# Mutating a minibinder against a GGDEF domain-containing protein

The target is a GGDEF domain-containing protein from unclassified Betaproteobacteria.

Target sequence: MIEIELAEIEDRIPTYPPQAQTDIRWLVREVRKLSNLGSRHPQPPASAIYDPLTGLLSGGAYGVRFAMARARAGRNKKMFAVMSIDLPLAANVAAGALSEQEAEETLKQIAARITGCVRETDTVARIDYEKFAVILEDLAMPENAERVKQKIQAALAEPVKLGDRAARAESSISLQFYQTSRPAGSQLH

Starting binder: DDDDDEEKLLNALASYFSGVIDKEEIKKRIKSIFSGEDDDDEDSPAFLLLEALEENDNPFFFFFFFN

Here is the predicted structure of the unmutated complex.
């Protein structure tokens, strides 16, 4: 398929002279555009599904996973929860407390720590510059999600290694519970 | 199966995010994937995703709607 051939060409780009690299990137982009416009169901670029920095799901893929998790919960009569994890990285970069490279390294380490705290079947996504979301499915009771939150809190409390130094990343973690495909909190007896 | 529907949805949304299809085409595809399901079900994946697309002009920020 033409996308496989385009990807192979892109992988070889560093082997060409610099001026040719620029031209080839532009041509690959234009061929990809034309190929996608001519297809009723074009193959999506990998970055539209995955966040290229962390390898986590993107915000759009999170939306799909949320919609499907809600439908499963309704069929199985089990609750699910969404965990939001926020970090003050943009503010710390602006204040000079972190470089942009250090913020990116922090995001990678945080992503790996969150992933290590949940099951393979759970969803972990990066949905904004400094915001992560976790979907916890098949919950028998809210205490199961609270245990995962505590595990993530503990993992994120460990300093992040940034070259020769370590820094603690402040985090804000919240849970939202869903039962019968509606947000929990005010609708349950 | 849910995995098949998930793959179709991801492909459709990735096409929308990359600008290959417009907002009307992504809505059409979402409805097609879940055709034959209960159209009145506010909890259906189609209903939720279509509402998120209407509430957010930025296709990368679904989480505000679902939160």
């Amino acid at each position: 398929m033409i996308e496989i051939e385009l990807a192979e060409i892109e992988d070889r780009i560093p082997t060409y002279p610099p001026q040719a690299q620029t031209d080839i990137r532009w041509l690959v982009r234009e061929v990809r555009k034309l190929s996608n416009l001519g297809s009723r169901h074009p193959q999506p670029p990998a970055s539209a599904i995955y966040d290229p920095l962390t390898g986590l799901l993107s915000g759009g893929a999170y939306g799909v996973r949320f919609a499907m998790a809600r439908a499963r919960a309704g069929r199985n009569k089990k609750m699910f929860a969404v965990m939001s994890i926020d970090l003050p990285l943009a503010a710390n970069v602006a204040a000079g407390a972190l470089s942009e490279q250090e913020a990116e390294e922090t995001l990678k380490q945080i992503a790996a720590r969150i992933t290590g705290c949940v099951r393979e079947t759970d969803t972990v996504a990066r949905i904004d510059y400094e915001k992560f979301a976790v979907i916890l499915e098949d919950l028998a009771m809210p205490e199961n999600a609270e245990r995962v939150k505590q595990k993530i809190q503990a993992a994120l409390a460990e300093p992040v290694k940034l070259g020769d130094r370590a820094a603690r990343a402040e985090s804000s973690i919240s849970l939202q519970f869903y039962q019968t495909s509606r947000p929990a909190g005010s609708q349950l007896h | 199966d849910d995995d098949d529907d998930e793959e179709k949805l991801l492909n459709a949304l990735a096409s929308y995010f990359s600008g290959v299809i417009d907002k009307e085409e992504i809505k059409k595809r979402i409805k097609s994937i879940f055709s034959g399901e209960d159209d009145d079900d506010e909890d259906s994946p189609a209903f939720l995703l279509l509402e998120a697309l209407e509430e957010n002009d930025n296709p990368f920020f679904f989480f505000f709607f679902f939160n």

All structures and effects on binding are computed estimates, and none has been tested by experiment.

## Round 1: leucine 13 to methionine

What leucine 13 to methionine does, basically, is boost predicted binding. Both side chains reach from the binder's first helix to target Val64, but flexible methionine may fit there better. The binder also shifts: its Ala14 meets target Ala48, its Phe60 meets target Arg25, and its Asp2 loses a salt bridge to target Arg72. This variant becomes the parent sequence, the base for further mutations.

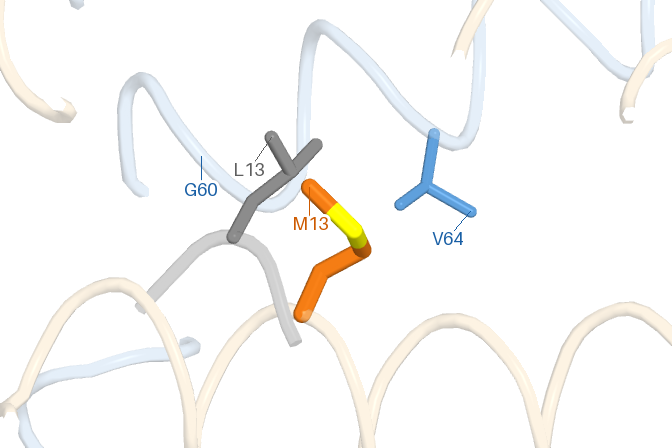
Leucine 13 to methionine near target Gly60 and Val64, with the old side chain gray, the new one orange and target residues blue. In every panel, a dashed line is a polar contact in that particular model; some don't hold up in repeat predictions, and the text doesn't count them.

## Round 2: aspartate 5 to glutamine, leucine 10 to tyrosine

With these two mutations, predicted binding weakens. In the parent sequence, Asp5 has no steady partner, while Leu10 rests against target Ala61 and Val64. Tyrosine may be too bulky there, but the variant cannot be placed reliably and neither mutation is tested alone. Both are dropped.

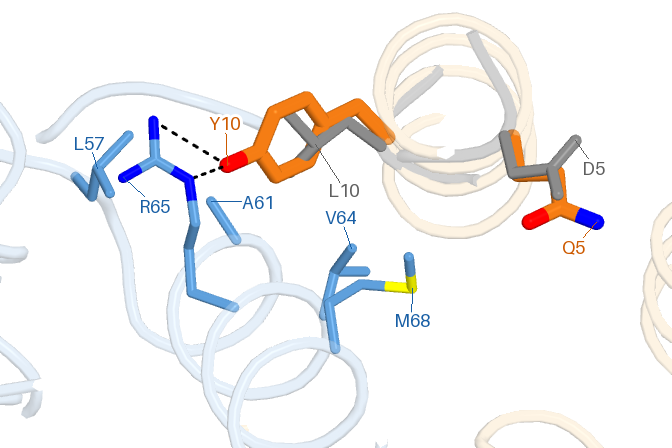
Leucine 10 to tyrosine and aspartate 5 to glutamine, with target Ala61, Val64 and Met68.

## Round 3: valine 20 to glutamate

Valine 20 to glutamate on the binder: predicted binding about flat against the parent sequence. This loop residue lets go of target Pro42 and the binder shifts. Its Ala14 and Ser18 lose contacts around target Pro44, while its Glu6 gains packing against target Arg65. The valine contact appears dispensable, but the mutation is not kept.

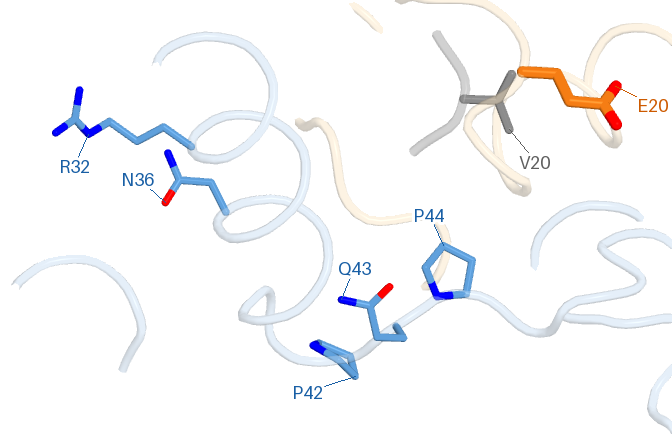
Valine 20 to glutamate, with target Pro42, Gln43 and Pro44.

## Round 4: asparagine 67 to glutamine

It seems that asparagine 67 to glutamine, placed in the parent sequence, favors predicted binding. The binder's last residue already grazes target Tyr62 and Tyr178, and now also brushes Ser84, Ile127 and Lys131. Elsewhere, binder Phe60 picks up target Trp26. Glutamine's extra reach may help, although its contacts are light. It is carried forward.

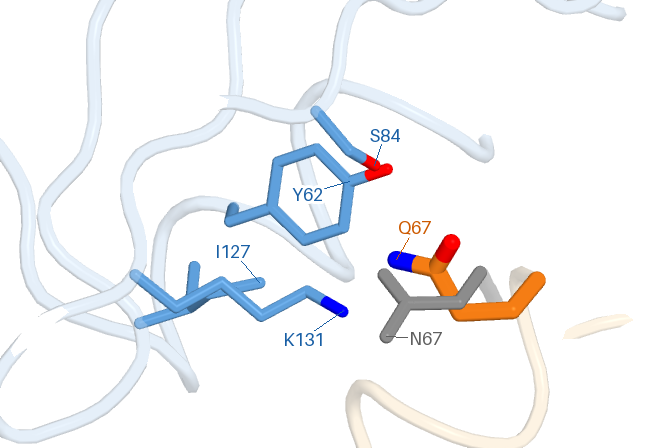
Asparagine 67 to glutamine, with target Tyr62, Ser84, Ile127 and Lys131.

## Round 5: glycine 19 to serine, aspartate 43 to histidine

For this variant, modeled binding deteriorates sharply. Beforehand, binder Gly19 shares a backbone hydrogen bond with target Lys33, and binder Asp43 skims target Arg70 and Ala71. Afterward, no dependable pose emerges. Reduced loop flexibility or the loss of negative charge near Arg70 could be responsible. The parent sequence stands.

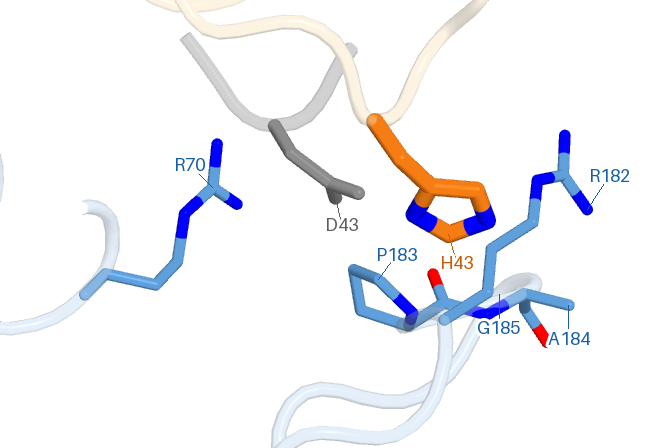
Aspartate 43 to histidine, overlaid on the earlier pose, with target Arg70 and Arg182.

## Round 6: glutamate 6 to aspartate, methionine 13 to phenylalanine

What this pair does is greatly reduce predicted binding. In the parent sequence, Glu6 forms salt bridges with target Arg65 and Arg72 and lies against Met68, while Met13 covers target Val64. Aspartate may fall short of the arginines, or the rigid ring may crowd the valine, but the variant's placement is too uncertain to tell. Neither is kept.

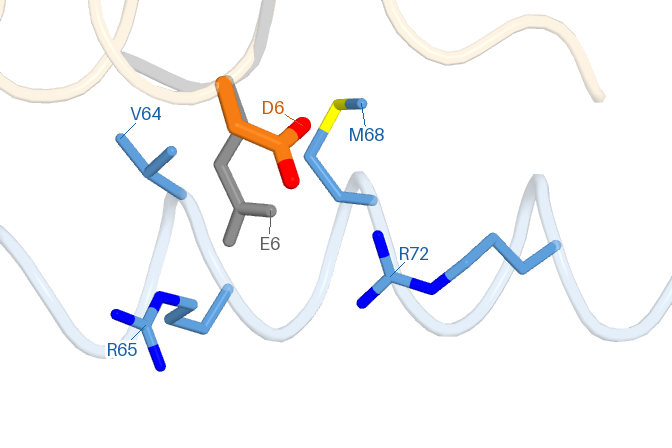
Glutamate 6 to aspartate, overlaid on the earlier pose, with target Arg65, Met68 and Arg72.

## Round 7: proline 45 to alanine

With proline 45 to alanine, modeled binding weakens. The proline, in the binder's third helix, nestles against target Ala67, Met68 and Ala71, whereas alanine reaches only Ala67. The ring probably supplies nonpolar surface that a methyl group cannot replace. Proline stays.

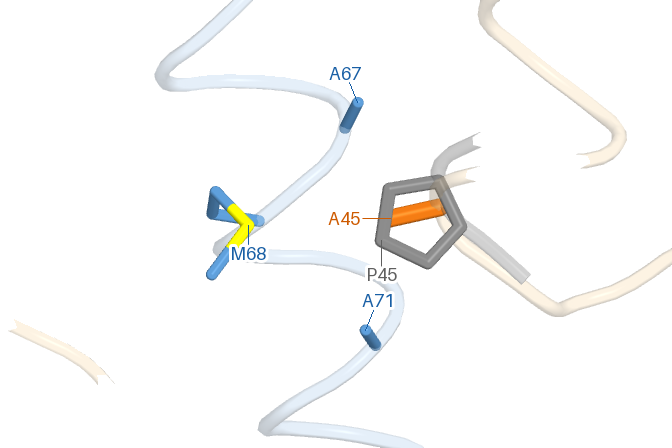
Proline 45 to alanine, with target Ala67, Met68 and Ala71.

## Round 8: aspartate 5 to leucine, serine 15 to tyrosine, leucine 50 to phenylalanine, phenylalanine 64 to lysine

These four mutations on the binder: predicted binding up against the parent sequence. Binder Leu5 reaches target Met68, where aspartate had no lasting contact, and binder Tyr15 lies against target Pro44, which serine only grazed. Binder position 50 stays out of contact, and position 64 gives up a faint touch on target Asp128. Elsewhere, binder Phe62 gains target Gly63 and binder Pro59 loses target Trp26. Added nonpolar packing is a plausible cause, though no single mutation can be credited. All four are carried forward.

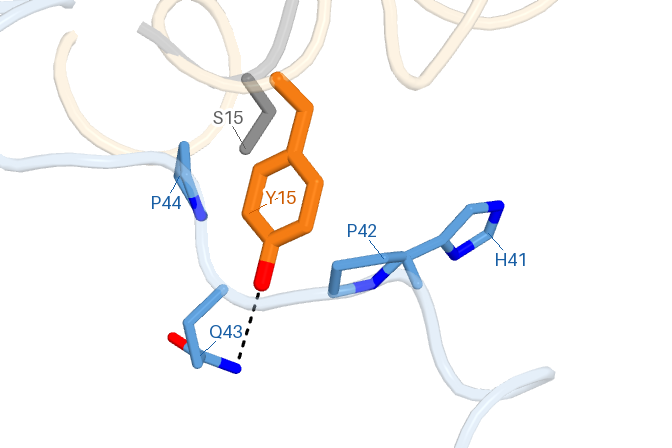
Serine 15 to tyrosine, with target His41 through Pro44.

## Round 9: methionine 13 to leucine, leucine 48 to tyrosine

This pair seems unfavorable to predicted binding. Binder Leu13 only brushes target Val64, in keeping with the preference for methionine in round 1. Binder Tyr48 retains target Ala67 and Arg70 but loses Phe66, and the backbone hydrogen bond from binder Glu42 to target Arg70 disappears. Either mutation could loosen the fit, and both are dropped.

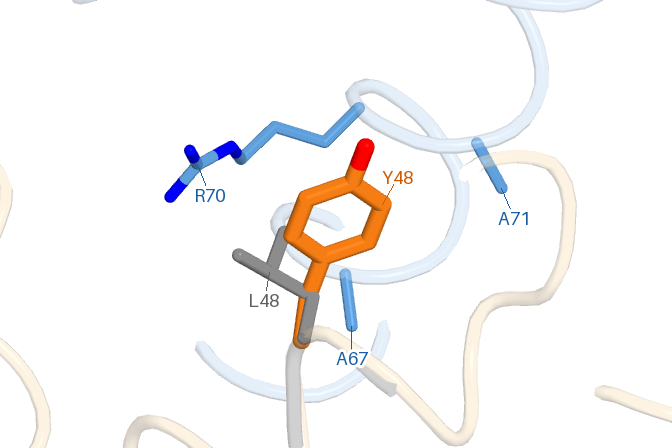
Leucine 48 to tyrosine, with the old binder overlaid on the new pose near target Ala67, Arg70 and Ala71.

## Round 10: leucine 5 to alanine

For the leucine 5 to alanine variant, binding is expected to deteriorate. Alanine no longer reaches target Met68, and a new contact between binder Phe34 and that methionine apparently does not compensate. This suggests that a sizable nonpolar side chain at position 5 contributes in its own right. Leucine stays.

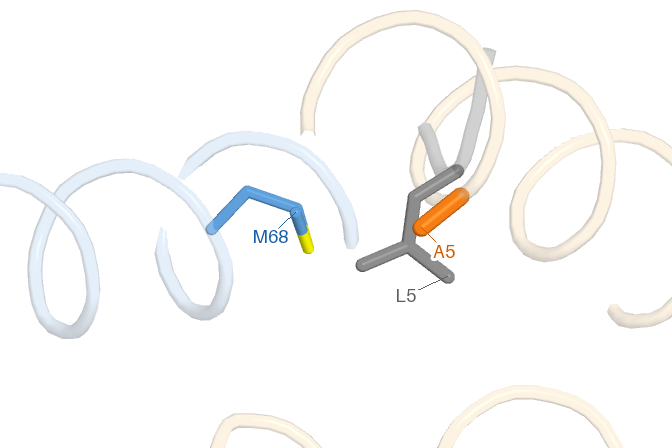
Leucine 5 to alanine, with target Met68.

## Round 11: valine 20 to glutamate, phenylalanine 63 to histidine

What these mutations do is boost computed binding. Binder His63 keeps the ring's packing against target Gly59 and Ile127, releases Asp128, and adds a hydrogen bond to the Ile127 backbone. Binder Lys64 now forms a salt bridge with target Asp128, and binder Gln67 settles against Ile127.

Binder Glu20 loses valine's light touch on target Pro42. Since that mutation alone is about neutral in round 3, the ring with a polar nitrogen is the likelier source of the gain. Both enter the parent sequence.

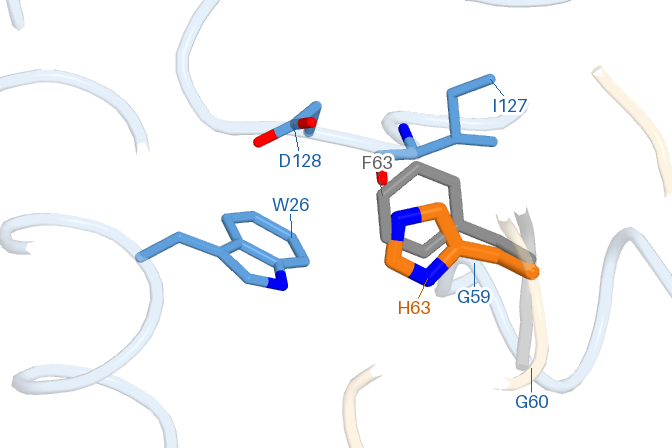
Phenylalanine 63 to histidine, with the old binder overlaid on the new pose near target Gly59, Ile127 and Asp128.

## Round 12: glutamate 54 to aspartate

With glutamate 54 to aspartate, predicted binding holds roughly steady. Neither side chain engages the target from this spot in the binder's third helix, and the charge is conserved, which probably explains the indifference. The parent sequence keeps glutamate.

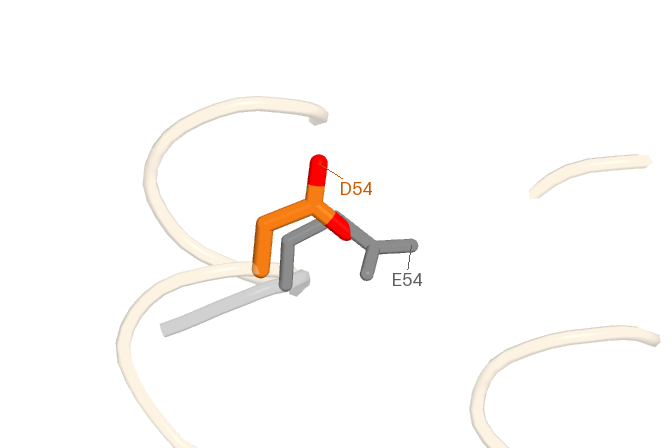
Glutamate 54 to aspartate, with no target residue near enough to draw.

## Round 13: aspartate 2 to tyrosine, alanine 14 to phenylalanine, leucine 48 to arginine, phenylalanine 60 to methionine

This set on the binder: predicted binding far down against the parent sequence. No trustworthy pose results, so only the old contacts offer clues. Binder Asp2 pairs with target Arg72 and Arg75, Ala14 tucks against target Pro44 and Ile49, Leu48 covers target Phe66, Ala67 and Arg70, and Phe60 meets target Leu27 and Glu30. Lost salt bridges, crowding at position 14 and a positive charge facing Arg70 are all possible causes. Nothing is kept.

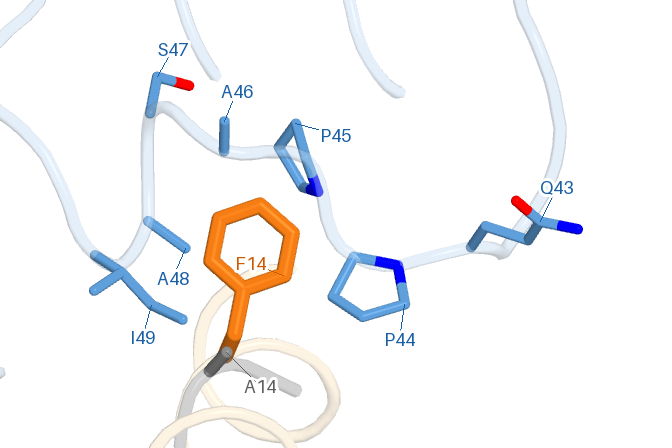
Alanine 14 to phenylalanine, overlaid on the earlier pose, with target Gln43 through Ile49.

## Round 14: leucine 10 to aspartate, alanine 14 to tryptophan, phenylalanine 17 to histidine, phenylalanine 66 to tryptophan

It seems that this combination is strongly unfavorable to modeled binding. Binder position 10 trades target Ala61 and Val64 for Ile49 and a salt bridge with Arg65. Binder Trp14 leaves target Ile49 to lie across Pro42, Pro44 and Pro45, and binder His17 loses target Gly60. Binder Trp66 abandons target Tyr62, Gly63 and Phe66 for a patch around Met83.

The pose shifts, and binder Tyr15, Glu42 and Leu49 also lose contacts. The new interactions apparently cannot replace the original grip on the target helix. All four mutations are dropped.

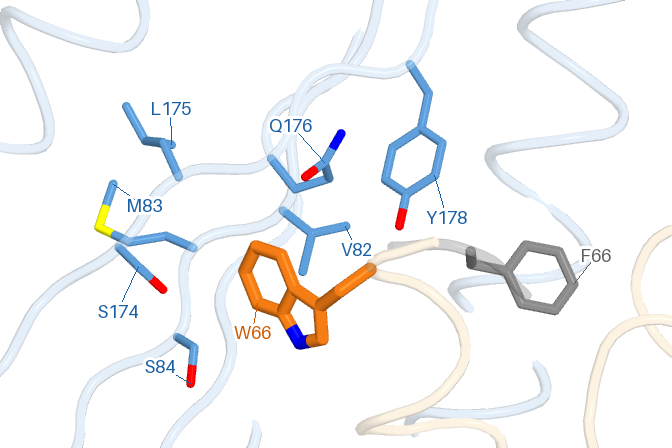
Phenylalanine 66 to tryptophan, with the old binder overlaid on the new pose near target Val82, Met83, Ser84 and Ser174.

## Round 15: methionine 13 to arginine, phenylalanine 62 to leucine

For this variant, binding is predicted to deteriorate severely. In the parent sequence, Met13 sits on target Val64 and Phe62 lies over target Gly60 and Gly63. Arginine would bring charge to a nonpolar spot, and leucine may cover the flat glycine surface less well than a ring. Without a reliable pose, both ideas remain conjecture. Neither mutation is kept.

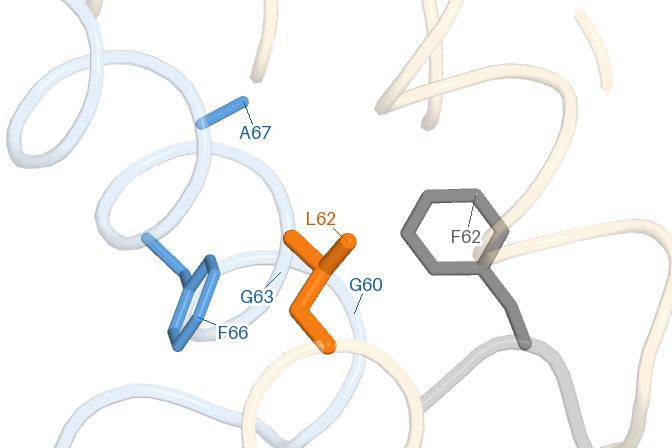
Phenylalanine 62 to leucine, overlaid on the earlier pose, with target Gly60 and Gly63.

## Round 16: phenylalanine 60 to lysine, phenylalanine 61 to aspartate

What this pair does, basically, is raise predicted binding. In the binder's fourth helix, Phe60 leans on target Leu27 and Glu30, and Phe61 grazes Leu27. Neither replacement holds a target contact, and binder Lys64 loses its salt bridge to target Asp128. The contacts do not explain the gain; perhaps charged residues suit this phenylalanine-rich helix better. Both are carried forward.

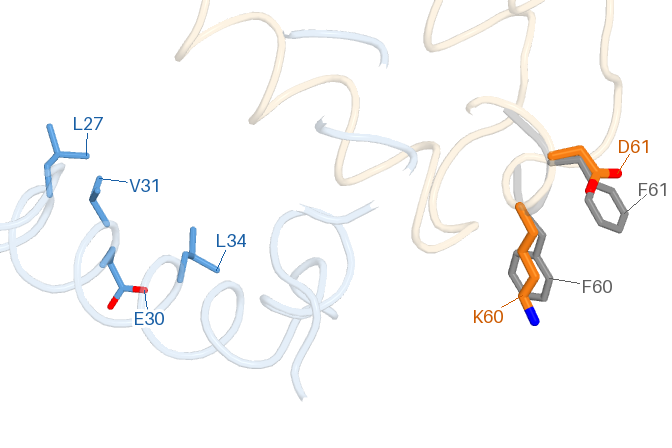
Phenylalanine 60 to lysine and phenylalanine 61 to aspartate, with target Leu27 and Glu30.

## Round 17: glutamate 6 to arginine, phenylalanine 47 to isoleucine

With these mutations, computed binding weakens greatly, and the variant finds no convincing position on the target. Binder Glu6 forms a salt bridge with target Arg65 in the parent sequence, while binder Phe47 has no regular partner. Charge repulsion at position 6 is the natural suspect, though isoleucine could disturb the binder's own fold. The parent sequence stands.

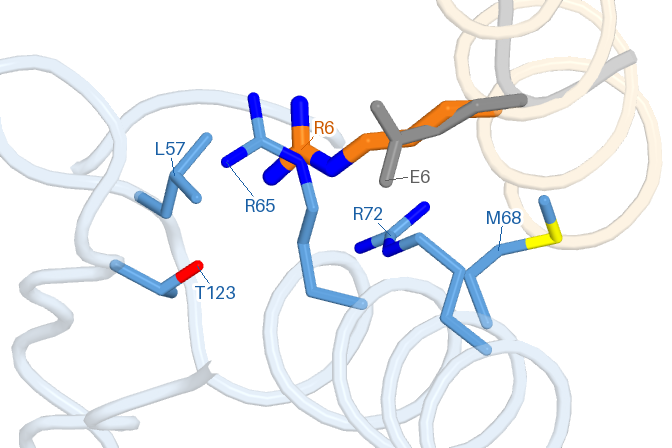
Glutamate 6 to arginine, overlaid on the earlier pose, with target Arg65, Met68 and Arg72.

## Round 18: aspartate 2 to asparagine, phenylalanine 66 to tyrosine

This pair on the binder: predicted binding steeply down against the parent sequence. Neutral Asn2 loses the salt bridges to target Arg72 and Arg75 and only skims the latter. Binder Tyr66 keeps target Gly63 and Phe66 but loses both the packing and the backbone hydrogen bond with Tyr62. Binder Leu5, Glu42 and Leu48 also shed contacts, while Glu6 and Leu9 gain some. The missing charge, the added hydroxyl or both may be responsible. Neither is kept.

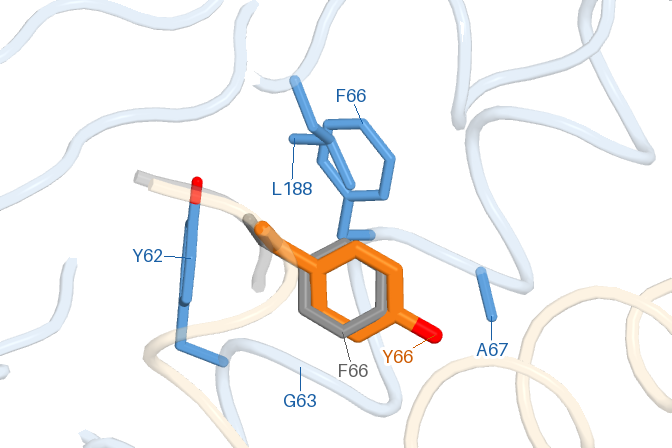
Phenylalanine 66 to tyrosine, with target Tyr62, Gly63 and Phe66.

## The resulting design

The best design overall comes from round 16 and is predicted to bind far better than the starting binder. It carries Leu5, Met13, Tyr15, Glu20, Phe50, Lys60, Asp61, His63, Lys64 and Gln67.

Final binder: DDDDLEEKLLNAMAYYFSGEIDKEEIKKRIKSIFSGEDDDDEDSPAFLLFEALEENDNPKDFHKFFQ

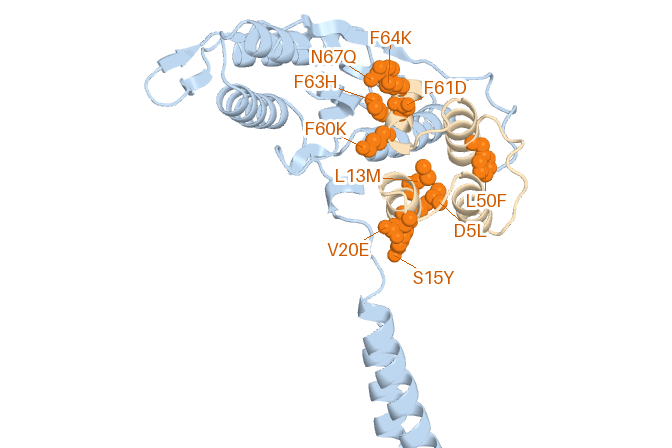
The whole final complex, with the target pale blue, the binder pale orange and side chains that differ from the start as orange spheres.

## What this target wants from a binder

The predictions favor nonpolar cover along the target helix bearing Val64, Ala67 and Met68. Single mutations support leucine at binder position 5, methionine at 13 and proline at 45, and binder Leu10, Leu48 and Leu49 complete that surface. Beside it, the favored designs keep acidic Asp2 and Glu6 facing target Arg65, Arg72 and Arg75, and place small Ala14 and aromatic Tyr15 against target Pro44.

At the binder's other end, they retain Phe62 and Phe66 over target Gly63, with hydrogen-bonding His63 and Gln67 against target Ile127. Binder positions 20, 54, 60 and 61 accept charged residues without steady target contact.

The predictions argue against trimming binder position 5 or 45 to alanine. Less certainly, because these mutations come in combinations, they also disfavor removing, shortening or reversing the acids at 2 and 6, putting charge or aromatic rings at 10, 13 or 48, and enlarging 14 or 66.